Client: The target is gamma-glutamylcyclotransferase from Alphaproteobacteria.

Target sequence: MKTYFAYGTLIGTEAMRELAPSAQPVGAMRLEGYELDFAATSREGTGGCWLRPAEGGEVWGMQYQMTDADRESMDAAAGIPERLWVNIPVTLTDLHGNRVETTTYTIPDNPPPHRPTPDYTDKIRNGLATAAGIPADYAASTNRRLDALHGKG

Starting minibinder: SLKEKMKEKMEKAIERAKKTGGRAVAALMNSKGKTIQVGVIFNNPITKKDSEKFLKIVEKVLDEVDLNDLKKLKEKIIEELSKEFDIKPVDWEI

Predicted structure:
Amino acid sequence: MKTYFAYGTLIGTEAMRELAPSAQPVGAMRLEGYELDFAATSREGTGGCWLRPAEGGEVWGMQYQMTDADRESMDAAAGIPERLWVNIPVTLTDLHGNRVETTTYTIPDNPPPHRPTPDYTDKIRNGLATAAGIPADYAASTNRRLDALHGKG
Amino acid sequence: SLKEKMKEKMEKAIERAKKTGGRAVAALMNSKGKTIQVGVIFNNPITKKDSEKFLKIVEKVLDEVDLNDLKKLKEKIIEELSKEFDIKPVDWEI
């Protein structure tokens, strides 16, 4: 079994299971020292979520556990072998204050900015709306940032 | 060779799905510094017979299409697979 911290388009269990059918939610978690941001990968025309280092920042998401084979499917889809995204170790804080070691994806090498489509960010909104334990004010703040990104704020 | 690399990526993708009892098969195809995702979801778990038939179809398409035209390659792979399997094309966005 492998674990993965989903903070972007795969926060929602239904979306996660389309890629990783064995995935089970462990619970909502907080990652300190980062902010959710959007950047281009090294692949022409691609980009998405990354974890921008930010003192005092935080990112909420859903911790998942899954089979090794489903984790390999996720890595392939994220272009890990081509370094489009990379695996990084992170330490999370659960809803009881416990520290949890896991991995997640980010875009490496100080990537340039990228504006995702509304269809892409709708997946984040839907995940935040359905994931048990994500604080309501984090979800509201994130939705306001996405509105501003798309010219609605 | 480019063909052999692409075939190997598809083989690894369907073997991963088969081992998990999963339905999702996705691979990244690379040519001339560009990359495209070829992804499908089967309506049923993937059997050994399915994986063998899948790879024969992929190999036939790789023989017939310009491997540097990634869009046409993806379209043809999905077209030919859809004739033989009950699948949906997908792009997984991380």

Consultant: All structures and binding effects here are computed predictions, not measurements.

Client: For the first trial, determine whether binding rises after p.Asp91Val.

Consultant: No, predicted binding falls. The binder's Asp91 sits in a loop and only grazes target Lys123. With valine there, the binder cannot be placed reliably. Losing a negative charge near that lysine may matter, though so faint a contact is thin evidence.

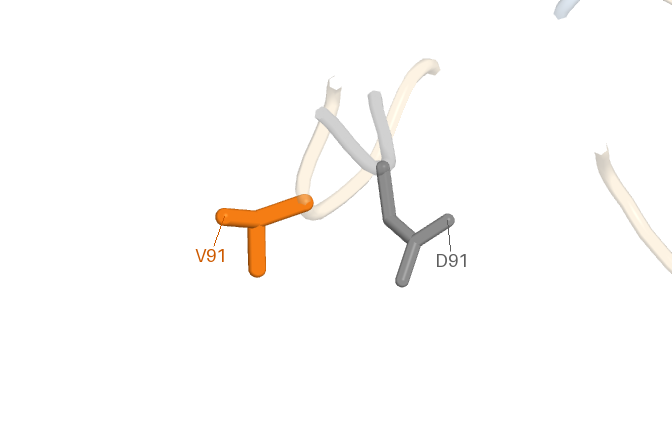
Mutation p.Asp91Val laid onto the earlier pose, with the old side chain gray and the new one orange; target residues, blue elsewhere, are too distant to be drawn. Throughout, dashed lines are the polar contacts of just the one model drawn; only those that persist from model to model count as bonds in the text.

Client: If we introduce p.Trp92Leu, should we expect the binder to improve?

Consultant: No, expect a decline. Trp92, in the binder's C-terminal loop, rests against target Leu19, and the leucine variant has no dependable bound pose. Leucine is still hydrophobic, so the size or flatness of the tryptophan ring probably matters.

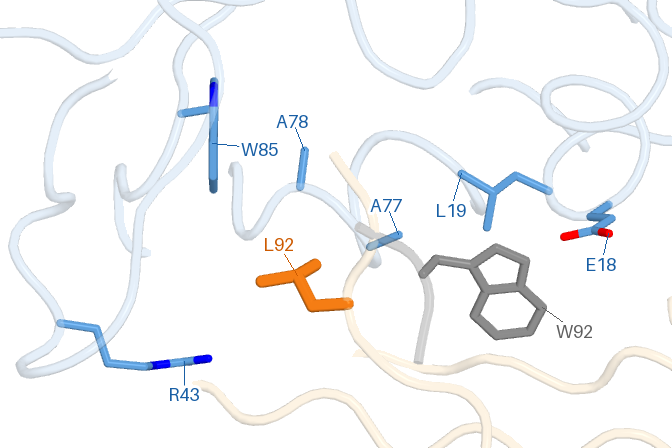
Mutation p.Trp92Leu with target Glu18, Leu19, Arg43, Ala77, Ala78 and Trp85.

Client: Does p.Arg16Tyr make the binder less effective?

Consultant: Yes, it is predicted to be less effective. Arg16, on the binder's first helix, lies against target Glu72, while tyrosine leaves the docking uncertain. A flexible, positive side chain plausibly suits that acidic neighbor better than a neutral ring.

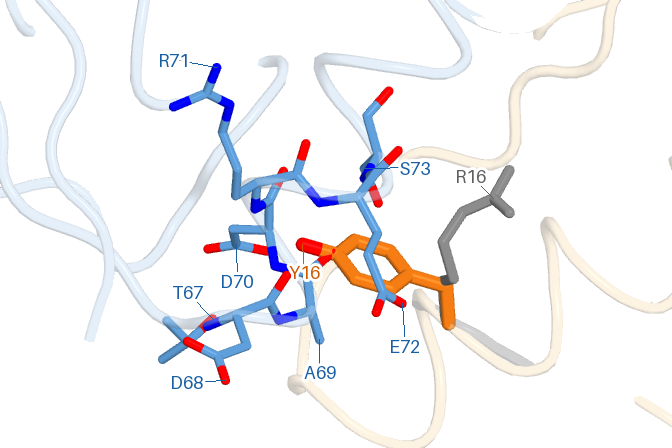
Mutation p.Arg16Tyr laid onto the earlier pose, beside target Thr67 through Ser73.

Client: Does binding rise after p.Glu93Trp?

Consultant: No, it falls in the prediction. The binder's loop residue Glu93 makes a backbone hydrogen bond with target Thr9 and leans on target Tyr120. With tryptophan, no trustworthy arrangement emerges. Even a backbone bond needs the side chain to fit, and the added bulk or lost charge may unsettle it.

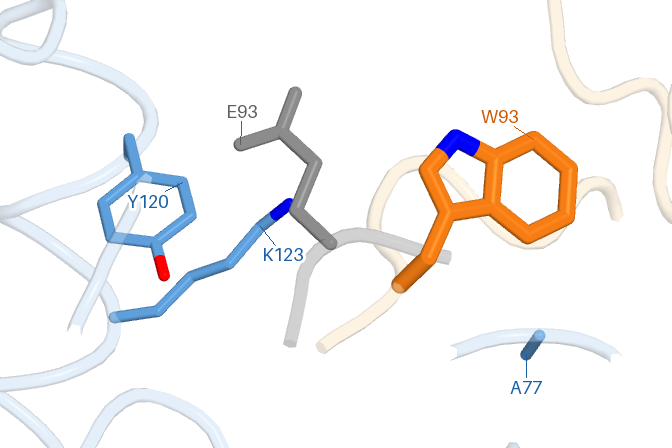
Mutation p.Glu93Trp with target Ala77, Tyr120 and Lys123.

Client: Should we expect an improvement from p.Glu93Met?

Consultant: No, expect weaker binding. The placement is again uncertain, so the contacts with target Thr9 and Tyr120 can no longer be counted on. Since slender methionine and bulky tryptophan both do worse, the missing carboxylate is a likelier cause than size alone.

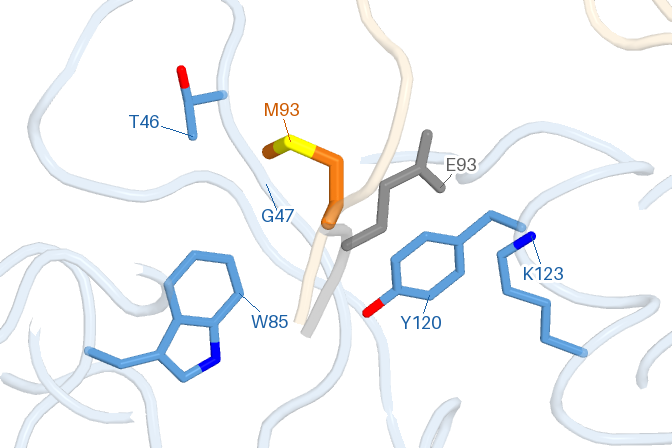
Mutation p.Glu93Met with target Thr46, Gly47, Trp85, Tyr120 and Lys123.

Client: Does p.Ala24Arg render the binder less effective?

Consultant: Yes, less effective as modelled. Ala24, on the binder's first strand, just brushes target Glu18. Arginine could in principle pair with that glutamate, but the variant finds no convincing pose. There may be too little room for so long a side chain.

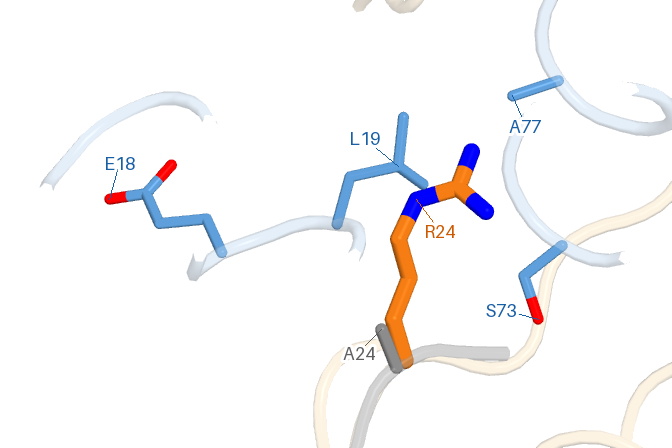
Mutation p.Ala24Arg laid onto the earlier pose, with target Glu18, Leu19, Ser73 and Ala77.

Client: Tell me whether binding rises after p.Trp92Ile.

Consultant: No, computed binding falls. Tryptophan's contact with target Leu19 gives way to an unresolved binding mode, as it does with leucine. Both smaller aliphatic replacements do worse, which strengthens the inference that this spot favors a broad aromatic surface. The starting design remains the current lead.

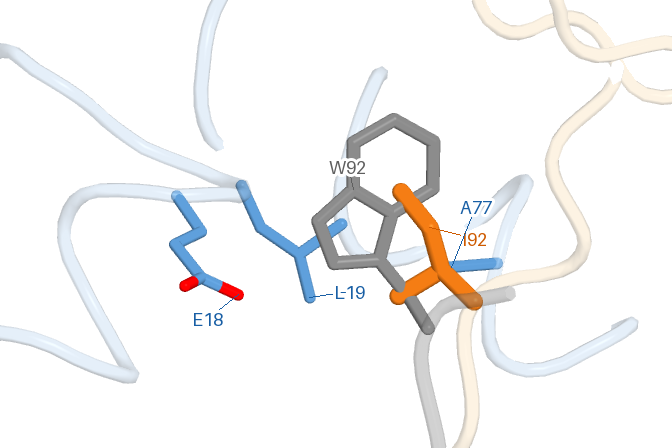
Mutation p.Trp92Ile with target Glu18, Leu19 and Ala77.

Client: If we introduce p.Lys71Glu, should the binder improve?

Consultant: Yes, a large improvement is expected, and this becomes the current lead. Lys71, on the binder's third helix, has no stable contact with the target, and glutamate only skims target Arg43. The binder shifts, however: its Lys19 now meets target Ala69, and its Arg23 lies against target Glu18 and hydrogen bonds to that residue's backbone. Binder Thr35 loses its packing against target Arg43. Reversing the charge near an arginine may favor the new seating, but the direct contact alone hardly explains so large a gain.

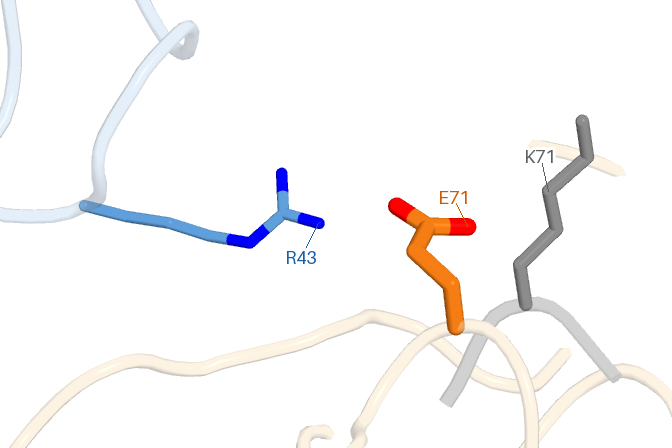
Mutation p.Lys71Glu with target Arg43.

Client: Does p.Arg16Gln make this current lead less effective?

Consultant: Yes, far less effective by prediction. Glutamine gives up arginine's contact with target Glu72, instead touching target Ala69 and hydrogen bonding to Ser73. Elsewhere, binder Lys12 forms a salt bridge with Glu72, and binder Ala27 and Met29 reach target Ala76 and Pro81. But the salt bridge from binder Lys9 to target Glu82 disappears, and binder Lys19 and Thr20 both leave Ala69. Arg16 seems to help hold a wider arrangement that the new contacts do not make up for.

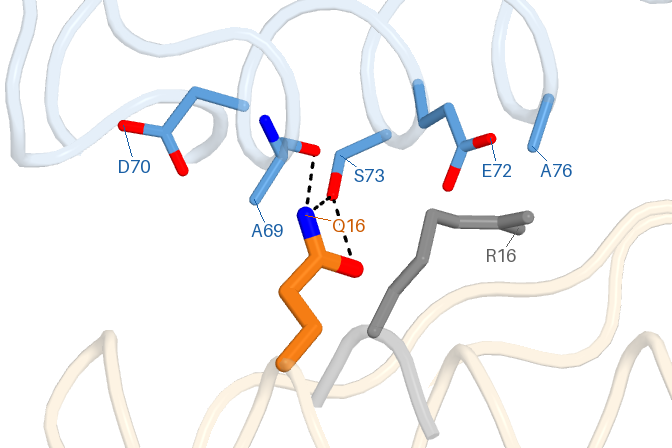
Mutation p.Arg16Gln with target Ala69, Asp70, Glu72, Ser73 and Ala76.

Client: Determine whether binding rises after p.Gly21Lys.

Consultant: Yes, predicted binding rises. Gly21, in the loop after the binder's first helix, makes no lasting target contact, whereas lysine settles against target Pro21. Lysine has a long hydrocarbon stem, and laying it on the proline ring may supply the gain. The current lead now carries both p.Lys71Glu and p.Gly21Lys.

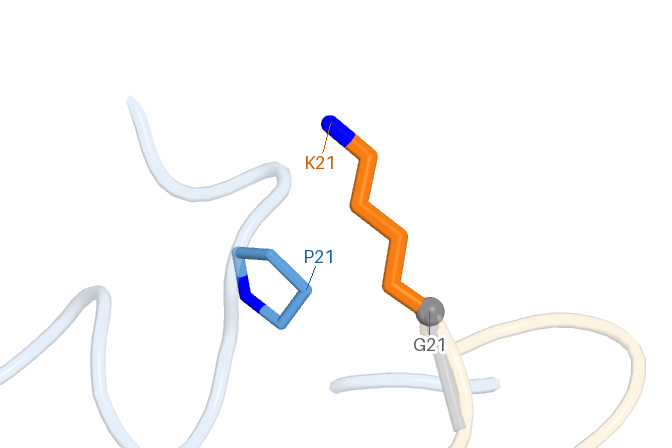
Mutation p.Gly21Lys with target Pro21.

Client: If we add p.Ala27Asn, should we expect improvement?

Consultant: No, expect no meaningful change. Ala27, on the binder's first strand, has only glancing contact with target Ala76, Gly79 and Glu82. Asparagine hydrogen bonds to target Arg43 and the Ala76 backbone, and presses against Glu82. Binder Thr35 also gains a hydrogen bond to Arg43, and binder Trp92 meets target Ala77. Polar groups must shed water to pair up, which may cancel the benefit. The mutation is not kept.

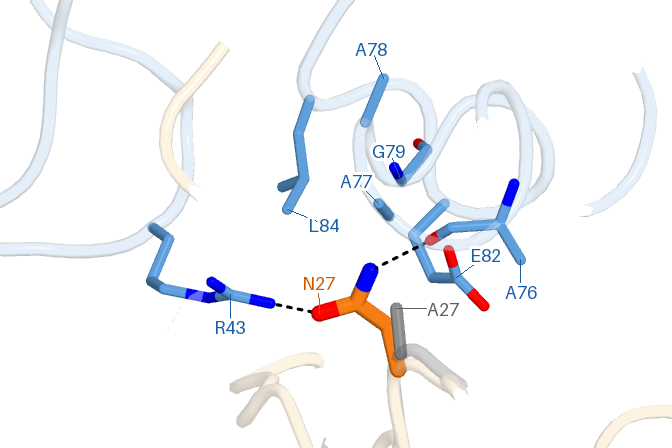
Mutation p.Ala27Asn with target Arg43, Ala76 through Gly79, Glu82 and Leu84.

Client: Does p.Gln37Arg render the binder less effective?

Consultant: Yes, it is modelled as much less effective. In the current lead, Gln37 on the second strand sits against target Ala77 and hydrogen bonds to its backbone. Arginine keeps both interactions, so the contacts do not explain the drop. Extra length, or positive charge near target Arg43, is a possible cause.

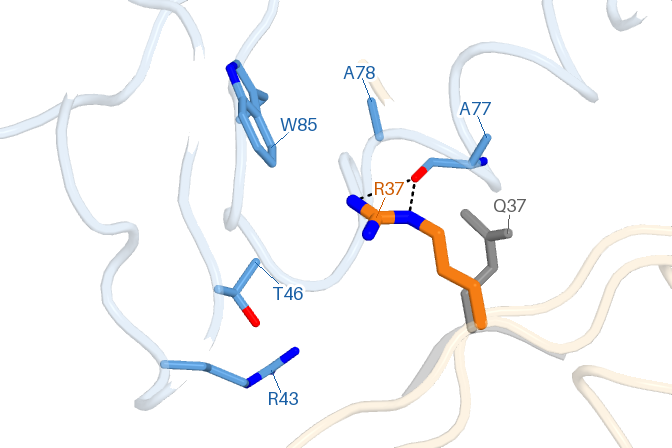
Mutation p.Gln37Arg with target Arg43, Thr46, Ala77, Ala78 and Trp85.

Client: Does binding rise after p.Ile94Glu?

Consultant: No, it is predicted to fall sharply. Ile94, the binder's last residue, nestles among target Ala77, Ala78, Trp85 and Tyr105 and makes a backbone hydrogen bond with target Tyr120. With glutamate, the binder has no credible docking. The likely reason is the cost of burying a charge in a largely hydrophobic pocket.

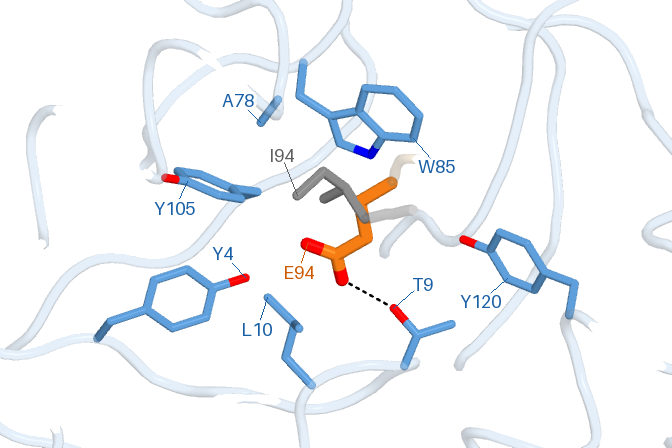
Mutation p.Ile94Glu with target Tyr4, Thr9, Leu10, Ala78, Trp85, Tyr105 and Tyr120.

Client: Should we expect p.Ile36Val to improve the binder?

Consultant: No, expect about the same binding. Ile36, on the binder's second strand, is only just within reach of target Arg43, and the shorter valine makes no persistent contact. That marginal touch apparently contributes little. The current lead stays unchanged.

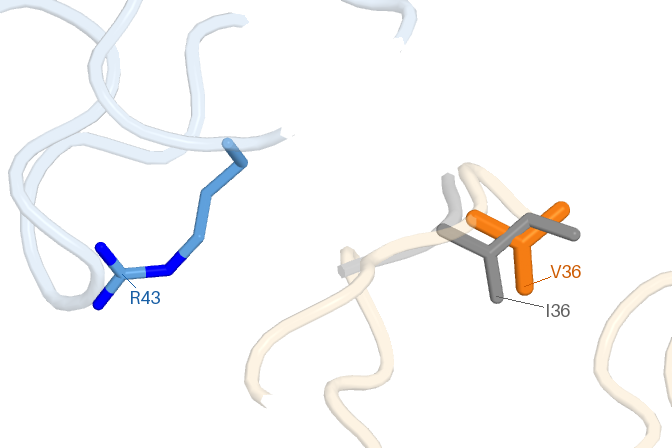
Mutation p.Ile36Val with target Arg43.

Client: Is the binder less effective with p.Lys9Arg?

Consultant: Yes, less effective in the prediction. Lys9, on the binder's first helix, forms a salt bridge with target Glu82. Arginine rests on target Pro81 instead, while binder Thr35 gains a hydrogen bond to target Arg43. Keeping the charge does not preserve the salt bridge, whose loss probably accounts for the decline.

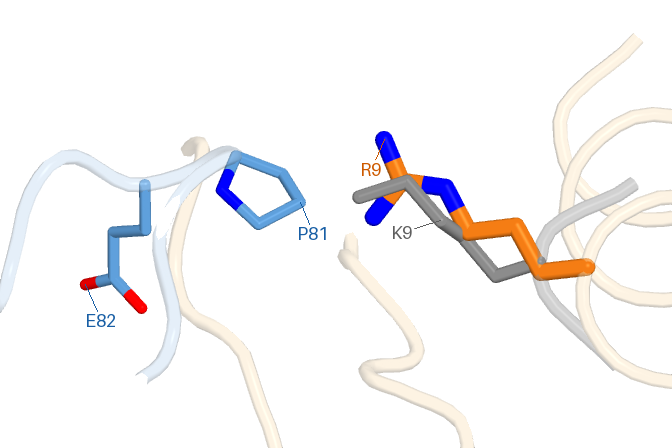
Mutation p.Lys9Arg with target Pro81 and Glu82.

Client: Determine whether binding rises after p.Arg16Tyr, this time in the current lead.

Consultant: No, computed binding falls steeply. Tyrosine trades the contact with target Glu72 for hydrogen bonds to target Thr67 and Asp70 and packing against Ala69 and Asp70. Binder Lys9 switches its salt bridge from target Glu82 to Glu72. As with glutamine, binder Ala27 and Met29 reach target Ala76 and Pro81, while binder Lys19 and Thr20 lose Ala69. The shared pattern suggests that arginine keeps this helix in a favorable register.

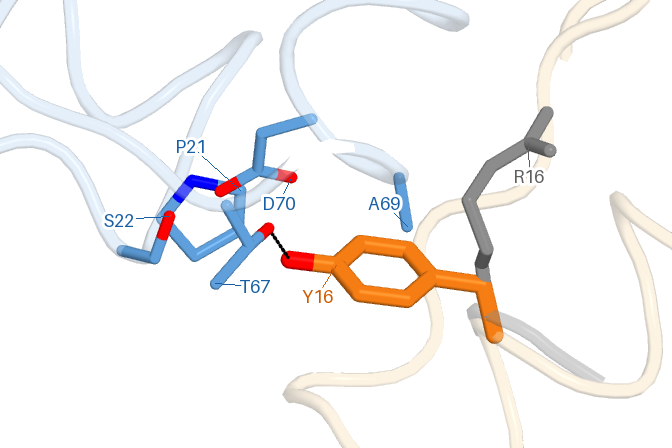
Mutation p.Arg16Tyr, with the old binder laid onto the new pose, beside target Pro21, Ser22, Thr67, Ala69 and Asp70.

Client: Which design is best overall?

Consultant: The one carrying p.Gly21Lys and p.Lys71Glu. It is predicted to bind far better than the start, and its interface is modelled with confidence.

Final sequence: SLKEKMKEKMEKAIERAKKTKGRAVAALMNSKGKTIQVGVIFNNPITKKDSEKFLKIVEKVLDEVDLNDLEKLKEKIIEELSKEFDIKPVDWEI

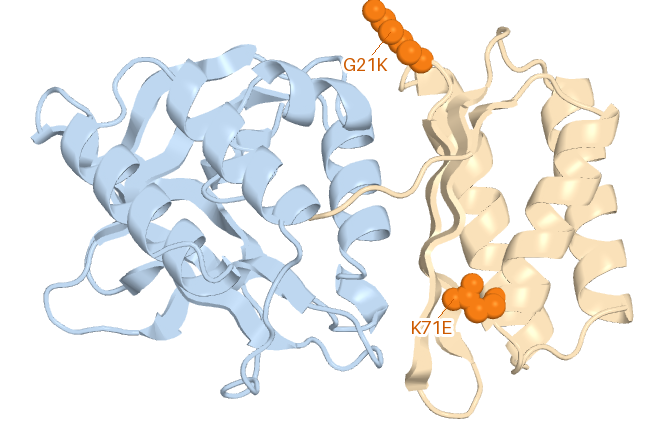
The whole final complex, with the target pale blue, the binder pale orange and the side chains changed by p.Gly21Lys and p.Lys71Glu as orange spheres.

Client: What does this target want from a binder?

Consultant: At the binder's C-terminus, the predictions favor a large aromatic at position 92 against target Glu18 and Leu19, and a hydrophobic residue at 94 in the pocket lined by target Trp85 and Tyr105. Between them they favor Glu93, which in the final design contacts target Thr9 and Tyr120 and forms a salt bridge with Lys123.

On the binder's first helix, they favor Lys9 facing target Glu82 and Arg16 facing target Glu72, and on its second strand, neutral Gln37 against target Ala77. The predicted gains come from positions that initially lack stable contacts: lysine at 21 reaching target Pro21, and glutamate at 71 near target Arg43.

The predictions argue against smaller aliphatics at binder position 92, hydrophobic replacements for the acids at 91 and 93, negative charge at 94, glutamine or tyrosine at 16, and arginine at 9, 24 or 37. Extra hydrogen bonds alone do not ensure better predicted binding, so weigh each new contact against what it displaces.